# An antibody Fv against a Bacteroides T9SS type A sorting domain-containing protein

The target, a T9SS type A sorting domain-containing protein from Bacteroides, possibly a single domain of it: MYYYHLQSYQTFNPAKGSTAINCYIPLETVNAYIQIYNTMGGMVLKLPIGTKGQNEIYVDTYKLPNGIYIYSLVTDGRLIDTKRMIIAN

The starting Fv, numbered sequentially along its heavy (H:) and light (L:) chains, with target residues left unprefixed: VH: QVQLQQSGAEVKKPGESLKISCEASGYTFTDYWIGWVRQMPGKGLEWMGIIYPGDSDTRYSPPFQGQVTITADRSITTAYLEWSSLKASDTAMYYCARTLIELLPGFFVPWGQGTLVTVSS VL: DIQMTQSPDSLAVSLGERATINCESSQTLLSSSNDLDKLAWYQQKPGQPPKLLISWGDIQLSGVPDRFSGSGSGTSFTLTISSLQAEDVAVYYCQQFNNDLITFGQGTRLEIK

This is the structural model for those sequences.
Amino acid sequence: MYYYHLQSYQTFNPAKGSTAINCYIPLETVNAYIQIYNTMGGMVLKLPIGTKGQNEIYVDTYKLPNGIYIYSLVTDGRLIDTKRMIIAN
Amino acid sequence: QVQLQQSGAEVKKPGESLKISCEASGYTFTDYWIGWVRQMPGKGLEWMGIIYPGDSDTRYSPPFQGQVTITADRSITTAYLEWSSLKASDTAMYYCARTLIELLPGFFVPWGQGTLVTVSS
Amino acid sequence: DIQMTQSPDSLAVSLGERATINCESSQTLLSSSNDLDKLAWYQQKPGQPPKLLISWGDIQLSGVPDRFSGSGSGTSFTLTISSLQAEDVAVYYCQQFNNDLITFGQGTRLEIK
Repeated sequence: MYYYHLQSYQTFNPAKGSTAINCYIPLETVNAYIQIYNTMGGMVLKLPIGTKGQNEIYVDTYKLPNGIYIYSLVTDGRLIDTKRMIIAN
Repeated sequence: QVQLQQSGAEVKKPGESLKISCEASGYTFTDYWIGWVRQMPGKGLEWMGIIYPGDSDTRYSPPFQGQVTITADRSITTAYLEWSSLKASDTAMYYCARTLIELLPGFFVPWGQGTLVTVSS
Repeated sequence: DIQMTQSPDSLAVSLGERATINCESSQTLLSSSNDLDKLAWYQQKPGQPPKLLISWGDIQLSGVPDRFSGSGSGTSFTLTISSLQAEDVAVYYCQQFNNDLITFGQGTRLEIK
């Protein structure tokens, strides 16, 4: 059983944005990315994950309104996990 | 803007076939599921089934499996609901609706305006 | 199949007062990540299609008035209207999509007392 360990947290590094996403990508994965949606269902970001194993992906949040967002991990055309995050710039 | 435009009201007799349509616009048709929901007069909402136009993956609620056919035509961005032989109990309002999130067969927004189907002798 | 049971079947609430509608599922709707519930709330006014109000158990869709809120988790959920307005007269439905099946509750009719 694979645990992708998808989670987000606020960062204190203003040069990289206010939010980071952690996940583990299994070695057999061909394509992986994060989709980020606003509460209207609009996709605001699609973040490719080029590295297998442990990843920390910084989200460029400066053009995004503060508020609640939904993000999903997609691997090989399958939606693996979905969580909420808060963007607070 | 995302819109779902349904075909007009139908008056049919038992035993007749019917195919109603849901034309989608304002988004990438192949990226979102489209579901069909029945509402019989004075009754609640019943999910009938859902299709992912990107690969035609189609799922039915058990009571509707084998009773209707859900299809999609990517070239005209249209989903369909079809009966081969209507019954009087098929009298209802029928809605199509798109899912909120790509790949996720869940939350429905927006909804079509509805197609009223009346089946009587 | 996951059964969705709403309570009450109908209620009447005075303008400006709080309305509370409950929904119970026969199985947990909490996602594998334990963060989000696979539950929605819809409003349907007479002669109109349903309108999505709340996604993921407690996330209000943009453009929905702030008086609408969702709460609860797992198997028990609540839709609250904090100060009832005349335009809130409708039937309200909960809906689940866990295990690749979609089920609506039977609906709760809300009227002005």

All structures and binding effects here are computed, reflecting a model's judgment of the interface rather than any measurement.

## The heavy-chain loops and CDR-L2

Step 1 makes the edits H:Y32R and H:I101L. In CDR-H1, H:Y32 only grazes the target's Y37, while H:I101 in CDR-H3 rests against it. Predicted binding is improved, and both edits are kept. H:R32 hydrogen-bonds to the backbone of G41, H:L101 stays on Y37, and L:S33 gains a hydrogen bond to the T82 backbone. Arginine's long reach to a backbone carbonyl may help, though neither edit is tested alone.

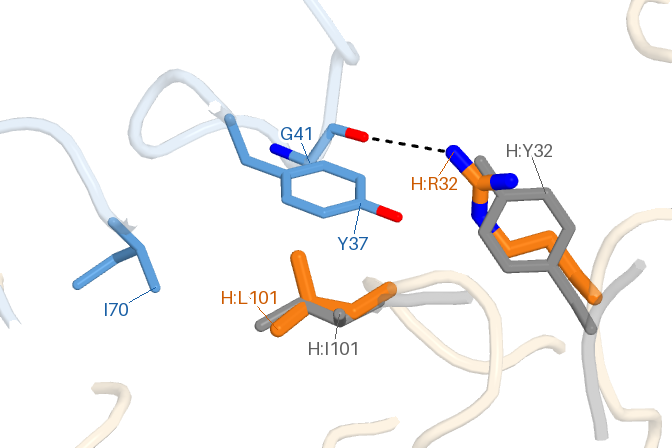
H:I101L and H:Y32R beside Y37, G41 and I70, with old side chains gray, new ones orange and target residues blue. Dashes in these pictures mark polar contacts in a single prediction; the description keeps to bonds found in a majority of the models.

Step 2 tries L:D58T and L:S62G in CDR-L2, where L:D58 forms a salt bridge with R84 and L:S62 lies against M40. The pair is strongly disfavored by the calculation and is dropped. The model cannot place this variant reliably. Threonine lacks the charge that pairs with R84, and glycine has no side chain to offer M40, so either could be responsible.

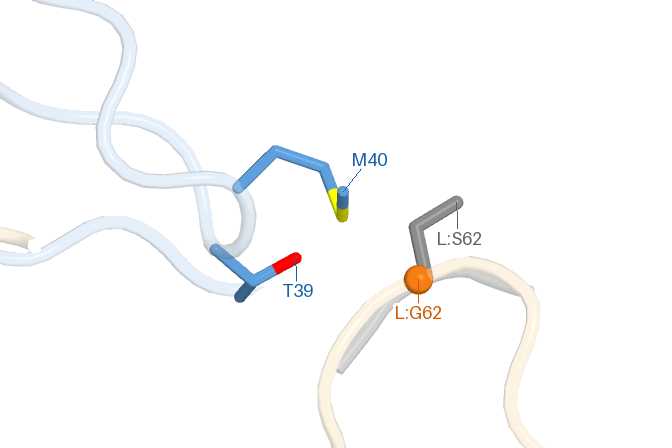
L:S62G near T39 and M40, with the variant laid onto the earlier design's pose.

Step 3 combines H:E102P with L:N34S. H:E102 hydrogen-bonds to Q35 and, through its backbone, to Y37, whereas L:N34 has no lasting contact. Predicted binding is stronger, making this the best design so far. H:P102 sits against Y37, L:S34 brushes K83, and L:L61 now reaches M40.

Gone are the glutamate's hydrogen bonds, the L:S33 bond to T82, and both the salt bridge and hydrogen bond from L:D35 to R84. Nonpolar contact and a loop stiffened by proline may outweigh these losses.

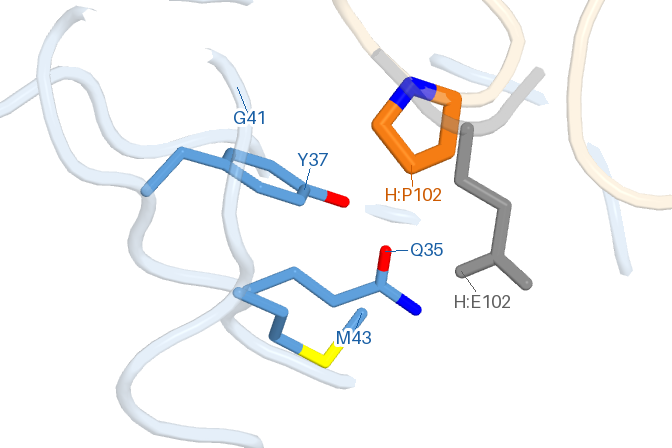
H:E102P among Q35, Y37, G41 and M43.

Step 4 introduces H:L100K and H:L103V. H:L100 covers M40 and G41 in a target loop, and H:L103 meets the strand residues V74 and L79. The variant is much less likely to bind, by the model, so both leucines stay. No dependable bound structure emerges. Lysine would bring a charge to a largely nonpolar contact, and the shorter valine may fail to span its two partners.

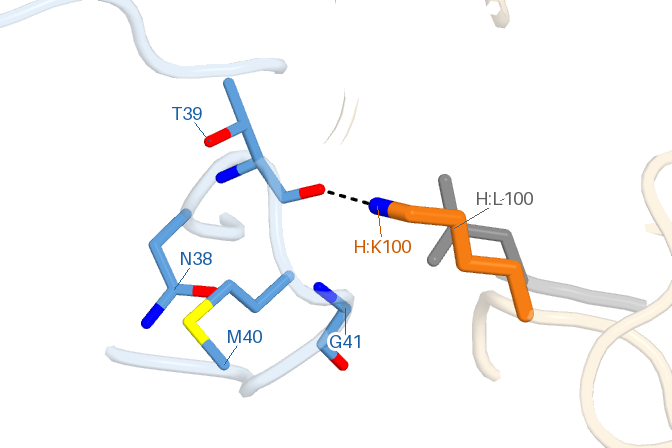
H:L100K beside N38, T39, M40 and G41.

Step 5 tests H:L101R and L:W56Y. H:L101 touches Y37 and G41, while L:W56 bridges I70 and T82. Predicted binding is reduced, and neither edit is kept. H:R101 retains Y37 and adds a hydrogen bond to S72 but loses G41, and L:Y56 reaches only I70. The new bond apparently cannot make up for a smaller aromatic ring, a charge near nonpolar surface, or both.

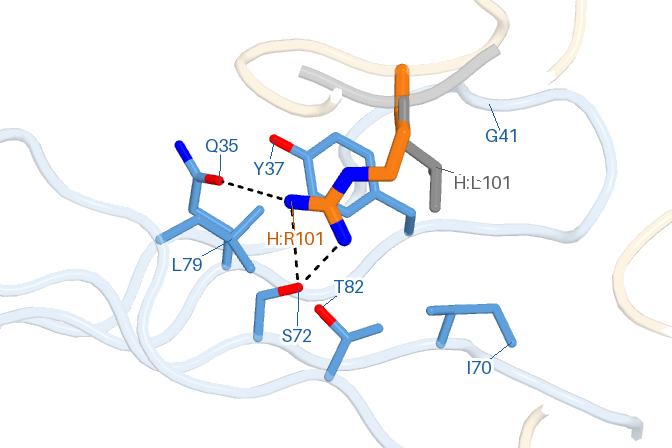
H:L101R with nearby target residues including Y37, G41, I70 and S72.

Step 6 pairs H:L100S with L:D58T, altering the leucine on M40 and G41 and the aspartate that pairs with R84. Predicted binding is far weaker, and the best design so far stands. The model finds no convincing arrangement for the complex. Serine offers little hydrophobic surface and threonine no charge, so two separate anchors are probably weakened at once.

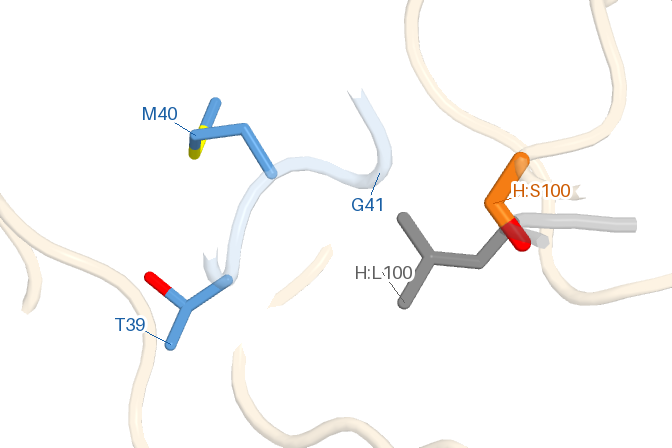
H:L100S next to T39, M40 and G41.

## The target's strands and the M40 loop

Step 7 makes L:L36Y and L:L61V. L:L36, in CDR-L1, nestles among I70, T82, K83 and R84, and L:L61 touches M40. These edits are predicted to impair binding severely and are discarded. L:Y36 hydrogen-bonds to the T82 backbone and keeps K83 but loses I70 and R84, while L:V61 no longer holds M40. Tyrosine may be too bulky for its site and valine too short for its own.

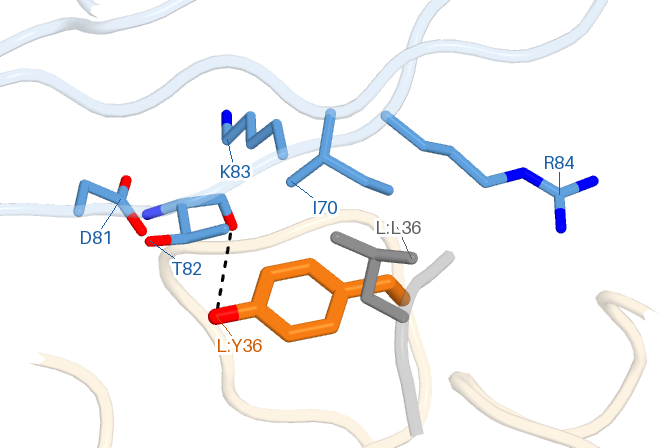
L:L36Y among I70, D81, T82, K83 and R84.

Step 8 tries H:L103V with L:Q60A. H:L103 spans V74 and L79, and L:Q60 only skims T39. The calculation disfavors the pair, which is set aside. H:V103 keeps L79 but loses V74, L:A60 still skims T39, and L:S33 gains a hydrogen bond to D81. The lost V74 contact is the likeliest cost. The decline is milder than in step 4, suggesting that H:L100K contributed substantially there.

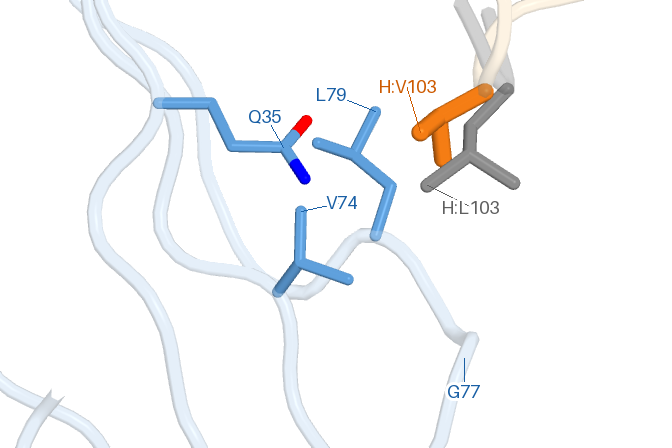
H:L103V near Q35, V74, G77 and L79.

Step 9 introduces H:L101S and L:L36P, replacing the leucine on Y37 and G41 and the one among I70, T82, K83 and R84. Predicted binding is sharply reduced, so both leucines remain. The variant's position on the target is uncertain. Each edit removes hydrophobic bulk, and proline may also distort CDR-L1, but their shares cannot be separated.

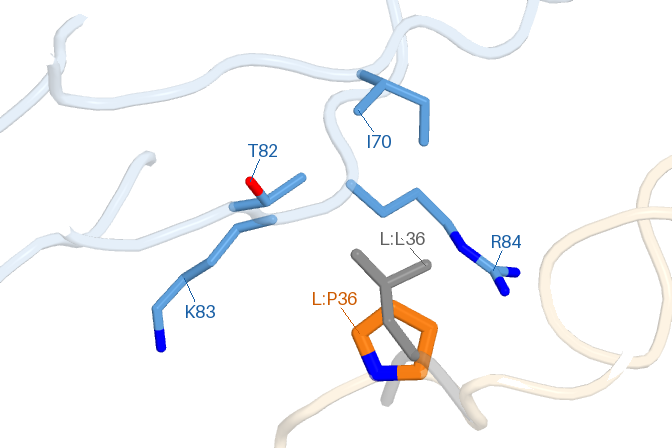
L:L36P near I70, T82, K83 and R84, with the variant laid onto the earlier design's pose.

Step 10 makes a single edit, H:V109F, at a CDR-H3 position with no persistent target contact. It is favored by the calculation and joins the best design so far. H:F109 reaches M40, and L:S33 gains a hydrogen bond to D81. Here the credit belongs to one edit, probably because a large aromatic ring can settle against the flexible, nonpolar methionine where valine falls short.

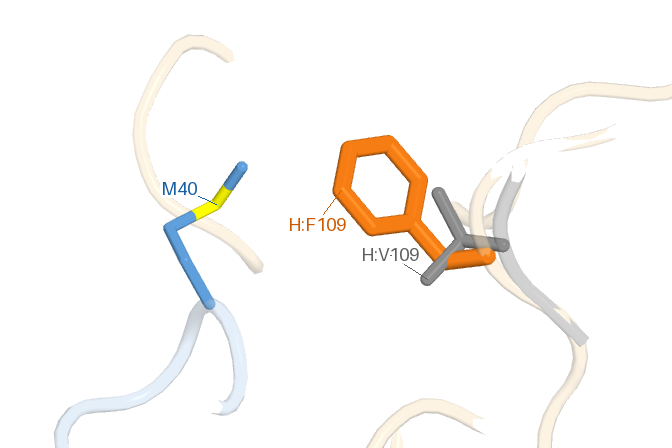
H:V109F beside M40.

Step 11 combines H:L100S with L:D35Q. H:L100 lies over M40 and G41, whereas L:D35 now makes only glancing contact with R84. By the model, this variant is far less likely to bind, and it is dropped. No reliable complex is predicted. Since L:D35 contributes little direct contact, the lost leucine is the stronger suspect, although removing a negative charge near R84 could also matter.

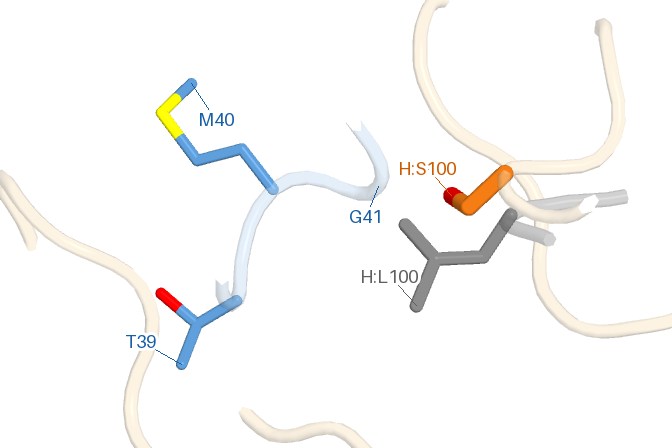
H:L100S alongside T39, M40 and G41.

Step 12 tests L:L36Y with L:I59Q. L:L36 contacts I70, T82, K83 and R84, while L:I59 contacts T39, I68, I70 and R84. Predicted binding is much weaker, and the best design so far is unchanged. The model cannot settle on a placement. The tyrosine may fit poorly, as in step 7, and glutamine would put a polar amide against two target isoleucines.

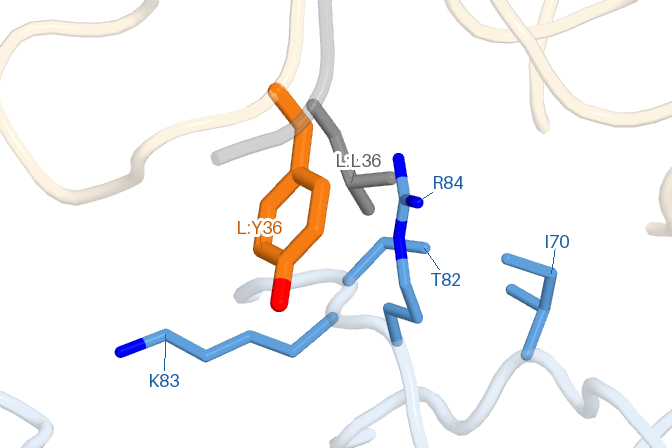
L:L36Y near I70, T82, K83 and R84, with the variant overlaid on the earlier design's pose.

Step 13 applies H:R32Y and H:L100R. H:R32 hydrogen-bonds to the G41 backbone, and H:L100 covers M40 and G41. The calculation heavily disfavors the pair, so neither edit is carried forward. Again there is no trustworthy bound structure. The starting design binds in the model with H:Y32, which points toward H:L100R. Lysine, serine and arginine at this position all accompany large predicted losses, though always alongside another edit.

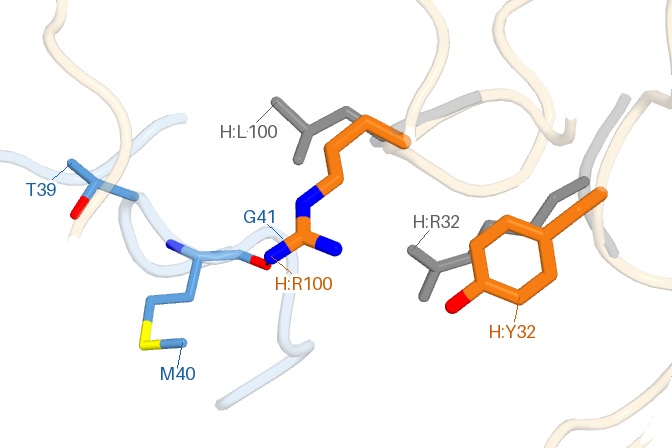
H:L100R and H:R32Y around T39, M40 and G41.

## The rim of the interface

Step 14 makes H:L104D and L:F97A. H:L104 leans on L79, and L:F97, in CDR-L3, has no regular contact with the target. The edits are predicted to improve binding, and both are kept. H:D104 still touches L79, L:A97 remains out of contact, and L:S62 gains a backbone hydrogen bond to T39. Aspartate is no obvious partner for leucine, and the local contacts do not explain the gain. A shift in how the loops sit is one possibility.

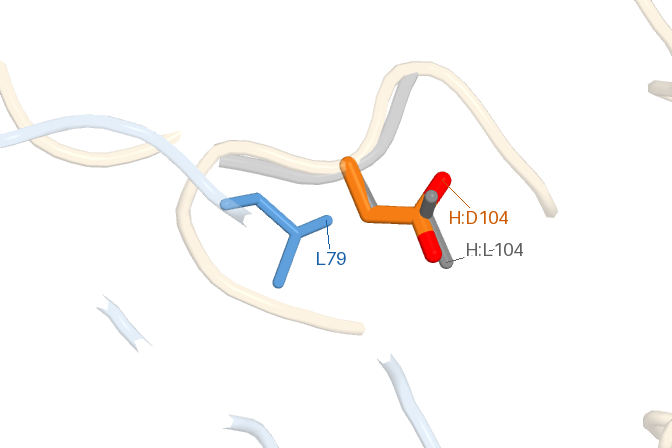
H:L104D next to L79.

Step 15 tries L:Q60R and L:N99T. L:Q60 just brushes T39, and L:N99 makes no sustained contact. Predicted binding is essentially unchanged, and the edits are not adopted. L:R60 brushes T39 in turn, and L:T99 stays clear of the target. Both positions probably lie too far out for these substitutions to matter.

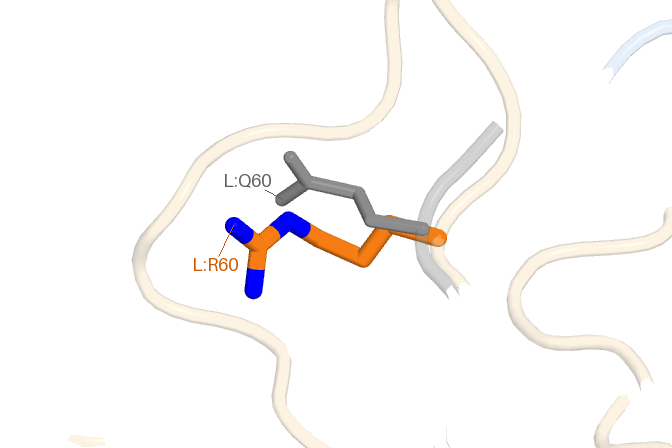
L:Q60R, with no target residue close enough to be drawn.

## The whole interface

The best design overall comes from step 14 and carries H:Y32R, H:I101L, H:E102P, H:L104D, H:V109F, L:N34S and L:F97A. Its predicted binding is far stronger than the starting design's, and the model is confident in its interface.

Its sequence: VH: QVQLQQSGAEVKKPGESLKISCEASGYTFTDRWIGWVRQMPGKGLEWMGIIYPGDSDTRYSPPFQGQVTITADRSITTAYLEWSSLKASDTAMYYCARTLLPLDPGFFFPWGQGTLVTVSS VL: DIQMTQSPDSLAVSLGERATINCESSQTLLSSSSDLDKLAWYQQKPGQPPKLLISWGDIQLSGVPDRFSGSGSGTSFTLTISSLQAEDVAVYYCQQANNDLITFGQGTRLEIK

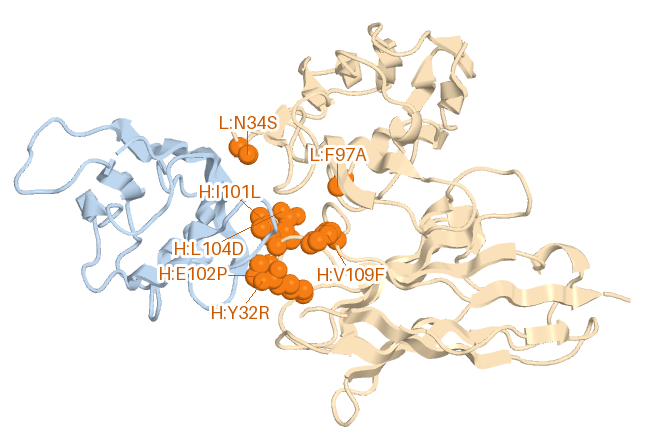
The whole final complex, with the target pale blue, the binder pale orange and side chains that differ from the start as orange spheres.

The predictions favor broad nonpolar coverage of this target, supported by a few polar contacts. The M40–G41 loop suits leucine at H:100 and L:61, an aromatic ring at H:109, and an arginine at H:32 that reaches the G41 backbone. Y37 suits the nonpolar H:L101 and H:P102, while V74 and L79 call for leucine's reach at H:103.

Across I68, I70 and T82 to R84, the model prefers the branched hydrophobic side chains of L:L36 and L:I59 and the broad ring of L:W56. A negative charge at L:58 pairs with R84. Small serines add hydrogen bonds, from L:S34 to the T82 backbone and from the backbone of L:S62 to T39.

The calculations argue against polar or charged side chains at H:100, H:101 and L:59, smaller ones at H:103, L:56 and L:61, tyrosine or proline at L:36, and loss of the charge at L:58. Most of these preferences rest on paired edits, so individual assignments remain inferences. Peripheral positions such as L:60 and L:99 appear more forgiving, and an added hydrogen bond is not, by these predictions, a dependable substitute for close nonpolar contact.